Side-chain swaps in a minibinder against a nucleotidyltransferase domain protein

The target is a nucleotidyltransferase domain protein from Lentisphaerae bacterium ADurb.BinA184. Its binding site combines strands bearing acidic side chains and exposed backbone, loops with aromatic residues, and flanking helices that carry arginines.

Target sequence: MSQMLNERDIQEIVRRIVEVADPERIILFGSYANGTATEDSDVDLLVVTEALVGPREETVRVRRALDPFRVGFDLILCSTEDFEVRRQAKWHIVYEADKTGRLLYDRRGIQPTGAQRVA

Starting binder, 76 residues: QLISEDEFAKRLRAAGKNEKLFIEALKAYGVIDLDDEDYEKIKEIVAEDDPKRKLFRLKKFITIYFQNNDIPFRPN

This is the structural model for those sequences.
């Protein structure tokens, strides 16, 4: 049952996250974003929400929405305020996700692209 | 008293593939309470031969650790 996610899977993942978390932005990063994913790769997602009171609890809610997918997820959640600060901090993973990731969703309706890089 | 990012980076370079020194550096940076799953992920990171991939996996691990423990954002 272990298979790599396709574009339709990614669209369904976005829909589920939007439904439960109402994020401002969802960014795919890591191996799936740069085209180096294998069937053993986790899916790296950054979920930016306007407010984030309980990061651990909100992560559980989002992870539960993604249970039907038979792949590992590495979920990073942050508030919009933290995202704006962390995207400037070169050491932080949010900086890397912002600079090299693939924008999957933007609440303002900016359309994400399907491909970002060739490995 | 937590070490700076610069001091953390120096200790990681000195640790190389020495798991014990790697863990000591993590604890000095604020990653203190590690469970069995954390230790297994750390072992994989320490064993990673590609420096860029190792750093990526390390940054991700630390961020998720702080998130899972509701530890506030560190700007430096």
């Amino acid at each position: 049952m272990s298979q790599m996610l396709n574009e339709r899977d990614i669209q369904e993942i976005v829909r589920r996250i939007v439904e439960v978390a109402d994020p401002e932005r969802i960014i795919l990063f890591g191996s799936y974003a740069n085209g180096t994913a294998t069937e053993d790769s986790d899916v790296d997602l950054l979920v930016v929400t306007e407010a984030l009171v309980g990061p651990r609890e909100e992560t559980v809610r989002v992870r539960r929405a993604l249970d039907p997918f038979r792949v590992g997820f590495d979920l990073i959640l942050c508030s919009t305020e933290d995202f704006e600060v962390r995207r400037q901090a070169k050491w932080h993973i949010v900086y890397e996700a912002d600079k090299t990731g693939r924008l999957l969703y933007d609440r303002r309706g900016i359309q994400p692209t399907g491909a970002q890089r060739v490995a | 008293q937590l070490i700076s990012e610069d001091e953390f980076a120096k200790r990681l370079r000195a640790a190389g593939k020495n798991e014990k020194l790697f863990i000591e550096a993590l604890k000095a940076y604020g990653v203190i309470d590690l469970d069995d799953e954390d230790y297994e992920k750390i072992k994989e990171i320490v064993a990673e031969d590609d420096p860029k991939r190792k750093l990526f996996r390390l940054k991700k691990f630390i961020t998720i650790y702080f998130q899972n423990n509701d530890i506030p954002f560190r700007p430096n």

All structures and binding outcomes here are model predictions, and experiments might show something different.

At the start, the binder's fourth helix supplies most of the interface through Phe56, Lys59, Lys60, Thr63, Ile64 and Gln67. Its first helix meets target Trp91, and its tail loop reaches target Arg56 and Arg86. Each candidate is made from the best design so far, the current lead, and compared with it.

Does K59R strengthen the binder's hold on the target? Yes, predicted binding is stronger. On the fourth helix, binder Lys59 forms a salt bridge with target Glu96 and a hydrogen bond to the backbone of target Lys90. Arginine gives these up and bonds to the backbone of target Trp91, while still lying against target Trp91 and Ile93. Its broad, flat tip may suit this aromatic loop better. K59R is carried forward.

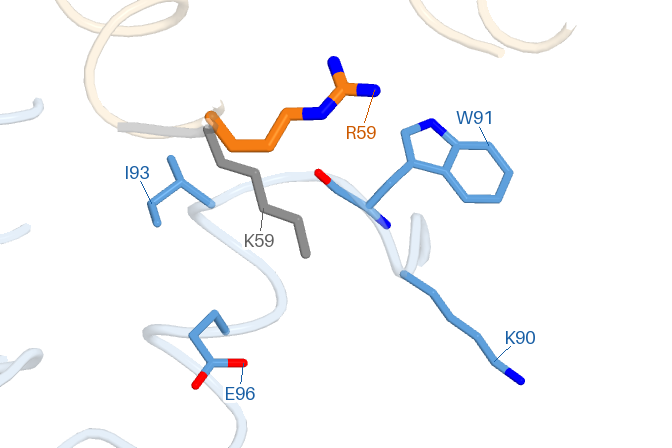
K59R beside target Lys90, Trp91, Ile93 and Glu96, with the old side chain gray, the new one orange and target residues blue. Dashes in these pictures mark polar contacts in a single prediction; the text follows the consensus of the predictions, so the two can differ.

Up, down or flat: where does binding go after E5L, Q67V, N68Q and D70W? Far down, in the prediction. Binder Gln67 hydrogen-bonds to target Thr59 and the backbone of target Leu75 and Leu77, which valine's side chain cannot do. In the tail, binder Trp70 trades a bond to the backbone of target Arg56 for contact with target Val53 and Pro55, and the binder shifts. The lost polar anchors probably matter, though no swap is isolated. The current lead stands.

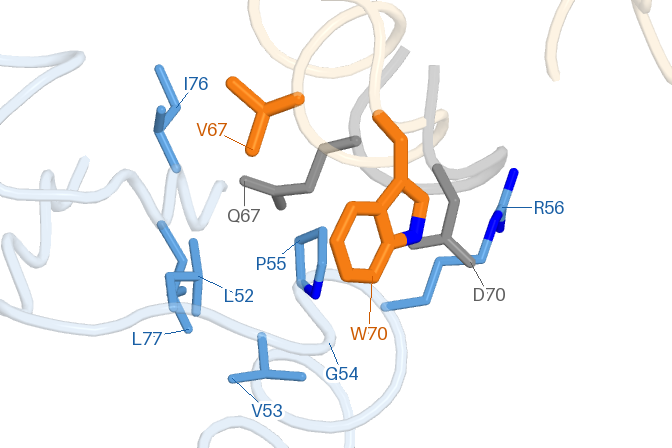
Q67V and D70W near target Val53, Pro55, Arg56 and Leu77.

Will I45F, Q67Y, D70P and N76Q let the binder engage the target more strongly? No, it is predicted to engage far less strongly. Binder Tyr67 only grazes target Pro55 and Arg56, and binder Pro70 has no lasting contact, so the hydrogen bonds at both positions disappear. The other swapped positions have little or no contact. The binder moves, and new packing around target Trp91 apparently cannot compensate.

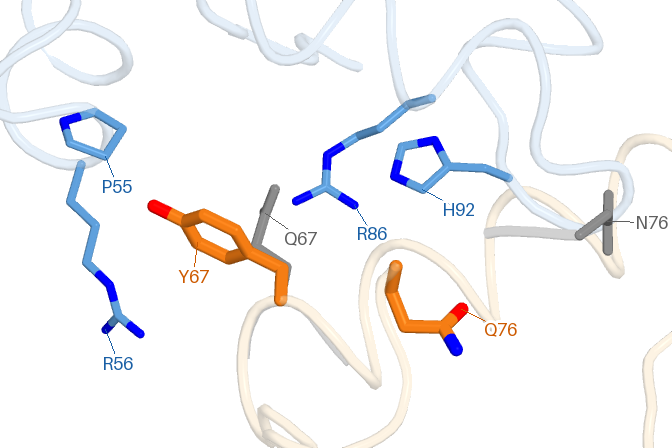
Q67Y and N76Q with target Pro55, Arg56, Arg86 and His92, the old binder overlaid on the new pose.

What do F56I, R59L, K60L and I64M do to affinity? They lower the predicted affinity. On the fourth helix, binder Leu60 gains nonpolar contacts but forfeits lysine's salt bridges to target Asp44 and Asp74. Binder Ile56 misses target Phe29, Gly30 and Ile93, which the phenylalanine ring reaches, and binder Leu59 loses the bond to target Trp91. A greasier helix seems a poor match for this partly acidic surface.

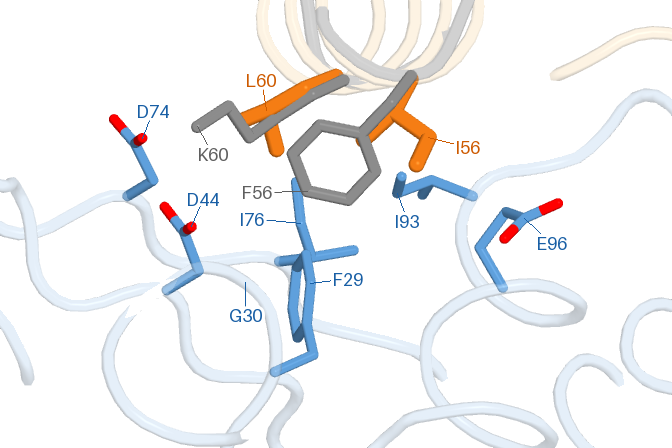
K60L and F56I among target Phe29, Gly30, Asp44, Asp74 and Ile93.

How does P75K affect the thermodynamic favourability of binding? It goes down sharply in the model. In the binder's tail, Pro75 only brushes target Val85, whereas lysine rests against it. Elsewhere, packing on target Trp91 grows, while binder Arg59 loses its bond to that residue's backbone. These mixed changes do not explain so large a drop.

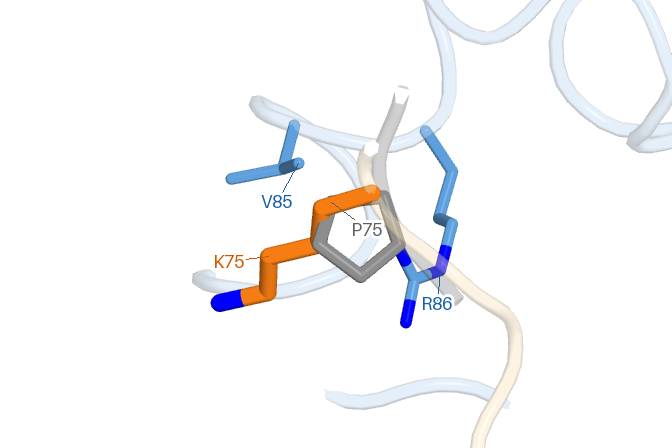
P75K beside target Val85 and Arg86.

Do R59G, Q67Y, F73E and N76Q favour binding or disfavour it? They strongly disfavour it, as computed. The candidate cannot be placed reliably on the target, so its contacts are unknown. It lacks the hydrogen-bonding side chains of binder Arg59 and Gln67, and glycine may loosen the fourth helix, but the blame cannot be divided.

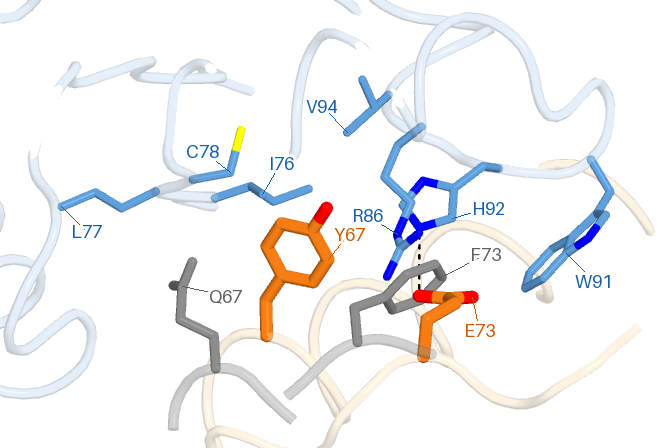
Q67Y and F73E with target Ile76, Leu77, Arg86, Trp91 and His92.

Do E5I, R59A, D70E and N76Q tighten the binder's hold? No, predicted binding gets weaker. Binder Ala59 still touches target Ile93 but loses both the packing and the hydrogen bond with target Trp91. Binder Glu70 keeps aspartate's charge, yet merely leans on target Arg56 without bonding to its backbone. Side-chain reach may matter at both positions.

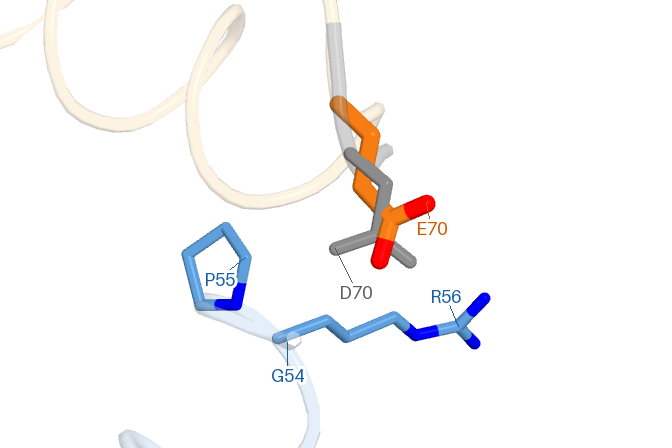
D70E next to target Gly54, Pro55 and Arg56.

Is binding up, down or flat after E5M, D70K, F73Y and R74K? Down, by a large predicted margin. Binder Lys70 brings a positive charge near target Arg56, where repulsion is plausible, and the backbone bond is lost. Binder Tyr73 lacks phenylalanine's contacts with target Arg86 and His92. Contacts at binder positions 5 and 74 are unchanged, so a loosened tail is the likelier cause.

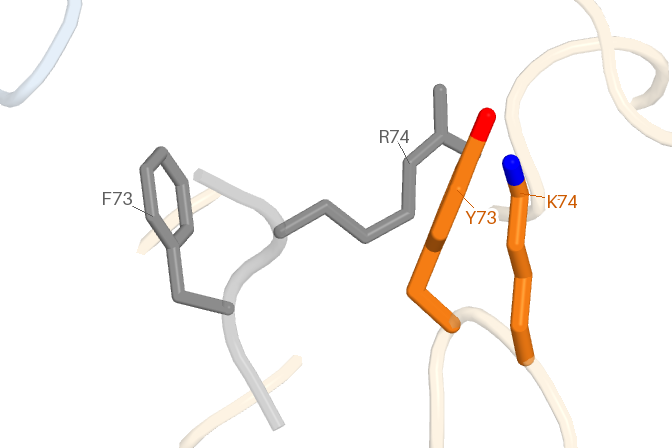
F73Y and R74K, with the old binder overlaid on the new pose and no target residue near enough to draw.

Will E5Q, K60Y, Q67W and N76D make the binder engage more strongly? No, less strongly, the model predicts. Binder Tyr60 cannot form the salt bridges to target Asp44 and Asp74, and binder Trp67 lies against target Pro55 and Arg56 without glutamine's bonds to the strand. The binder shifts, and its first helix gains polar contacts with target Lys90 and Trp91, seemingly too little in return.

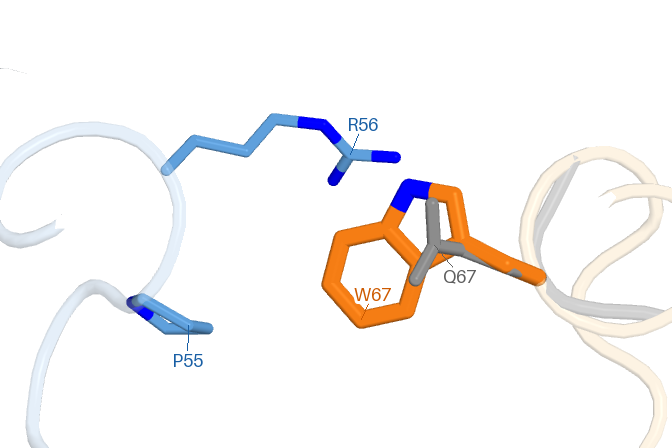
Q67W by target Pro55 and Arg56, with the old binder superimposed on the new pose.

What does I64V do to the binder's affinity? It greatly lowers the computed affinity. On the fourth helix, binder Ile64 sits against target Asp74. Valine, one carbon smaller, loses that contact and only skims target Ile76. It may leave a gap against the strand, although the drop is large for so modest a change.

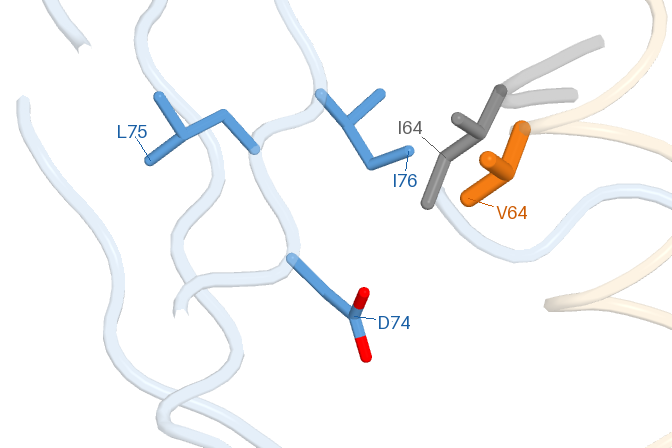
I64V facing target Asp74, Leu75 and Ile76.

How is the favourability of binding affected by Q67Y alone? It goes down in the prediction. Binder Tyr67 contacts target Arg56 and bonds to it through its own backbone, but the bonds to target Thr59, Leu75 and Leu77 vanish. The binder moves, and its Thr63 and Ile64 lose contact with the strand. This isolated swap suggests that glutamine's amide holds the helix in register.

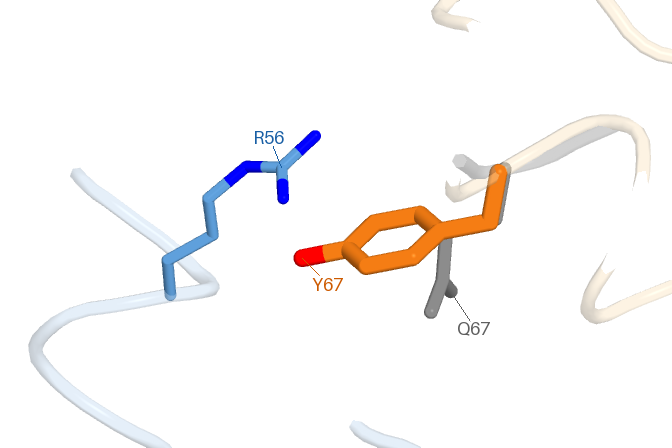
Q67Y beside target Arg56, with the old binder overlaid on the new pose.

Do E5S, D6E, F8L and F73E favour or disfavour binding? They favour it, as modelled. Binder Phe73 only packs against target Arg86 and His92. Glutamate hydrogen-bonds to that histidine and, through its backbone, to that arginine, while binder Asn68 gains a backbone bond to target Arg56. The new first-helix residues make no persistent contact, which points toward binder Glu73 without proving its role. All four swaps join K59R in the current lead.

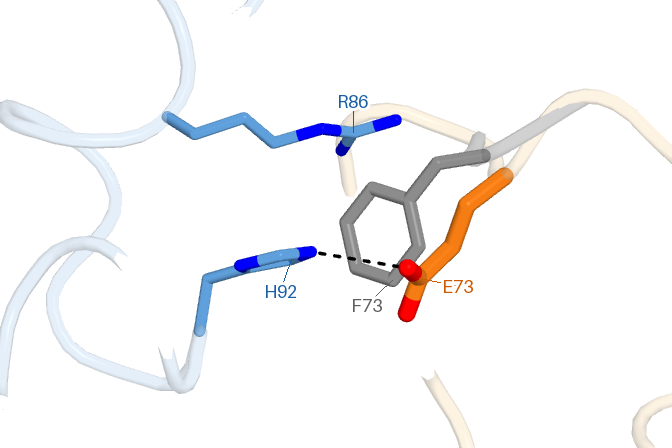
F73E with target Arg86 and His92.

Do A9F, K10E, I62K and P75K strengthen the binder's grip? Yes, binding is predicted to strengthen. On the first helix, binder Phe9 reaches target Trp91, which alanine does not, and binder Lys75 rests on target Val85. Binder Glu10 and Lys62 make little or no contact. Binder Leu55 also meets target Trp91, binder Arg59 pairs with target Glu96, and binder Thr63 bonds to target His92, though some earlier backbone bonds go. Aromatic packing may help, but no swap is isolated. All four are kept, including P75K, whose earlier harm is either outweighed or dependent on context.

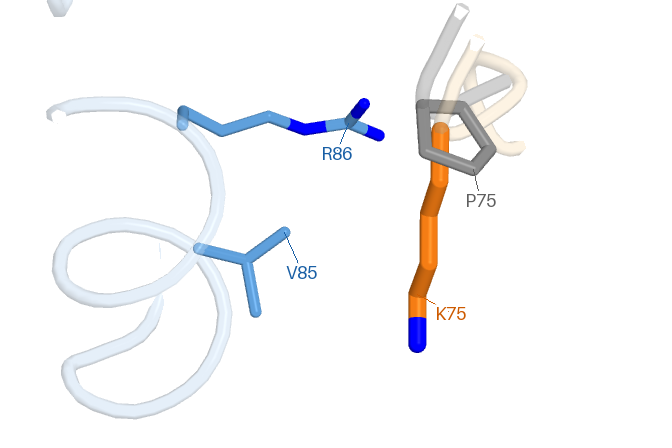
P75K near target Val85 and Arg86.

Does binding go up, go down or stay flat with R59K, K62R, E73D and R74F? Down, by prediction. Binder Lys59 lacks arginine's contact with target His92 and its salt bridge to target Glu96. Binder Asp73 gains a salt bridge to target Arg86, but the tail's backbone bonds to that residue disappear. Binder Thr63 also loses its bond to target His92. A new bond from binder Arg62 to the backbone of target Trp91 seems insufficient to offset this.

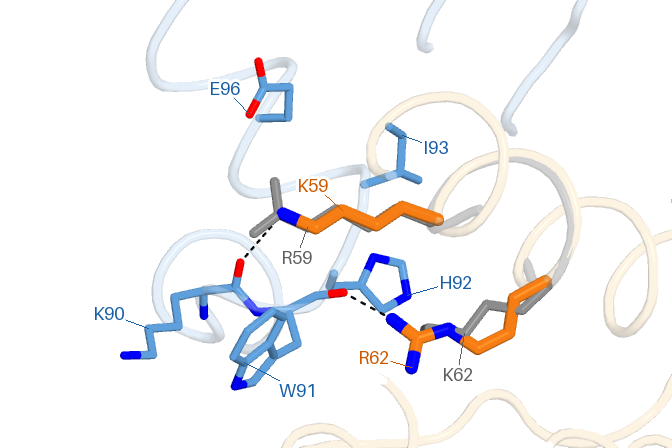
R59K and K62R around target Lys90, Trp91, His92, Ile93 and Glu96.

Will F9R, F56I, Q67N and E73F let the binder engage more strongly? No, far less strongly in the model. No dependable bound arrangement emerges, so the cause is uncertain. The swaps remove rings that cover target Trp91 and Phe29, shorten the amide side chain that reaches the strand, and take away a polar partner of target His92.

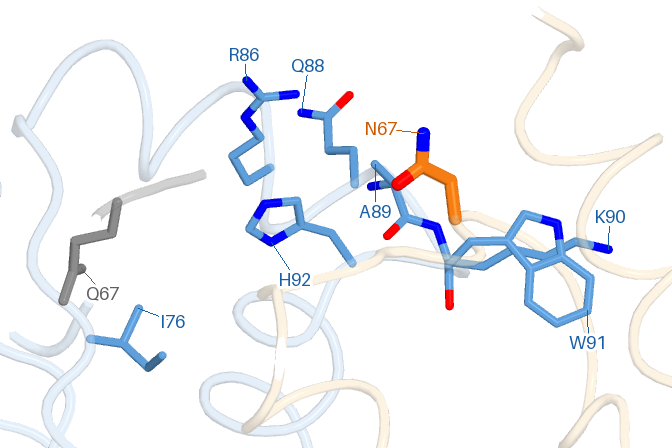
Q67N with target Ile76, Arg86, Trp91 and His92, the candidate overlaid on the earlier design's pose.

What do F9W, N68D, D70N and E73Q do to affinity? They lower the expected affinity steeply. Binder Trp9 still meets target Trp91, and binder Asp68 remains marginal. Binder Asn70 keeps the backbone bond to target Arg56 and adds a bond to target Glu57, but loses the salt bridge. Binder Gln73 loses its backbone bond to target Arg86, and binder Thr63 its bond to target His92. Neutralising two acids near target arginines may be the main cost.

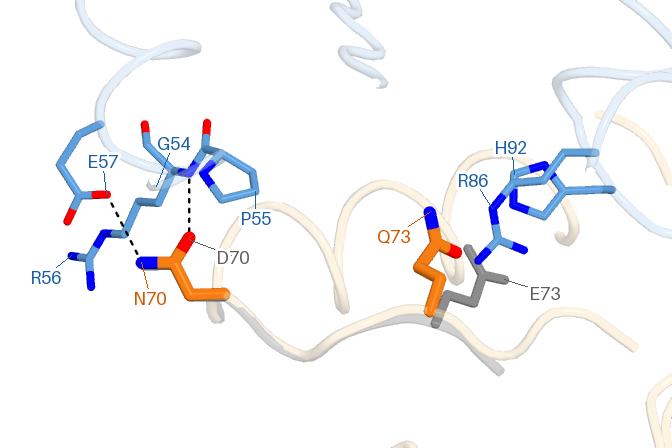
D70N and E73Q with target Arg56, Glu57, Arg86 and His92.

How do F9W, L55I, F56Y and Q67R affect the thermodynamic favourability of binding? It is computed to go down. Binder Tyr56 keeps most of the ring's packing and adds a hydrogen bond to target Asp44. However, binder Ile55 leaves target Trp91, and binder Arg67 bonds to target Leu75 but no longer to target Thr59 or Leu77. Binder Asp70 also loses its hydrogen bond to target Arg56. The losses probably outweigh the gain.

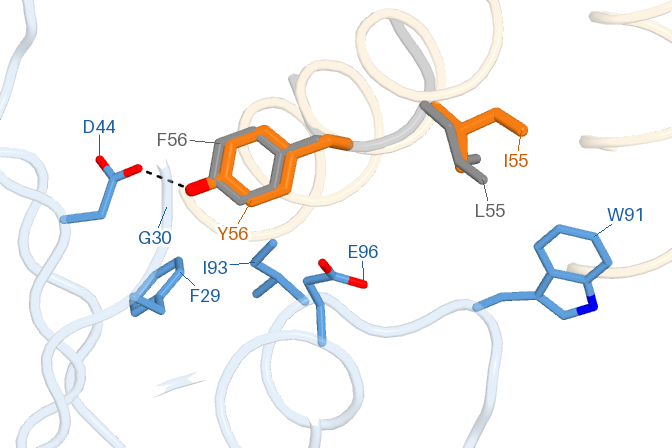
F56Y and L55I among target Phe29, Asp44, Trp91, Ile93 and Glu96.

Does Q67V favour binding or disfavour it? It heavily disfavours predicted binding, and the binder's placement becomes unreliable. Valine is short, nonpolar and less comfortable in a helix than glutamine. Its inability to bond to target Thr59, Leu75 and Leu77 is the likely explanation. The current lead is unchanged.

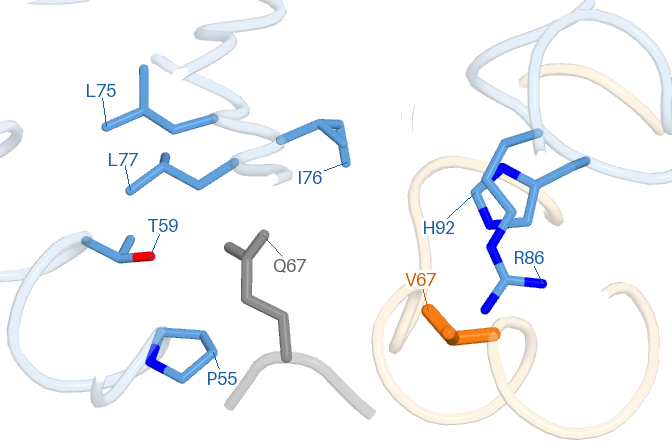
Q67V near target Thr59, Leu75, Ile76 and Leu77, the candidate overlaid on the earlier design's pose.

The best design carries E5S, D6E, F8L, A9F, K10E, K59R, I62K, F73E and P75K. It is predicted to bind far better than the start, with a confidently modelled interface.

Final sequence: QLISSEELFERLRAAGKNEKLFIEALKAYGVIDLDDEDYEKIKEIVAEDDPKRKLFRLRKFKTIYFQNNDIPERKN

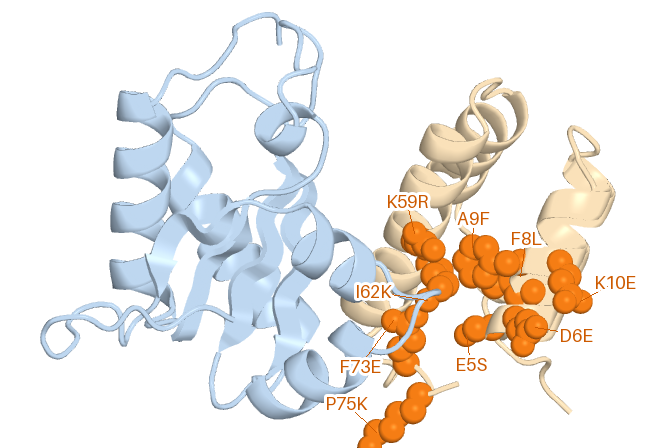
The final complex, with the target pale blue, the binder pale orange and side chains that differ from the start as orange spheres.

The predictions favour a binder whose fourth helix carries the interface. Single swaps give the clearest evidence: glutamine at binder position 67 to bond with target Thr59 and the strand backbone, isoleucine over valine at 64 to fill the space against the strand, and arginine over lysine at 59 beside target Trp91. Grouped swaps suggest keeping binder Lys60 for target Asp44 and Asp74, binder Phe56 over target Phe29 and Gly30, and binder Phe9 and Leu55 around target Trp91. Binder Thr63 bonds to target His92, though no alternative is tested.

In the tail, the predictions lean toward acids, with binder Asp70 at target Arg56 and binder Glu73 at target Arg86 and His92. They argue against removing those charges, making the fourth helix broadly greasy, or trading the hydrogen bonds of binder Gln67 for bulk or nonpolar contact.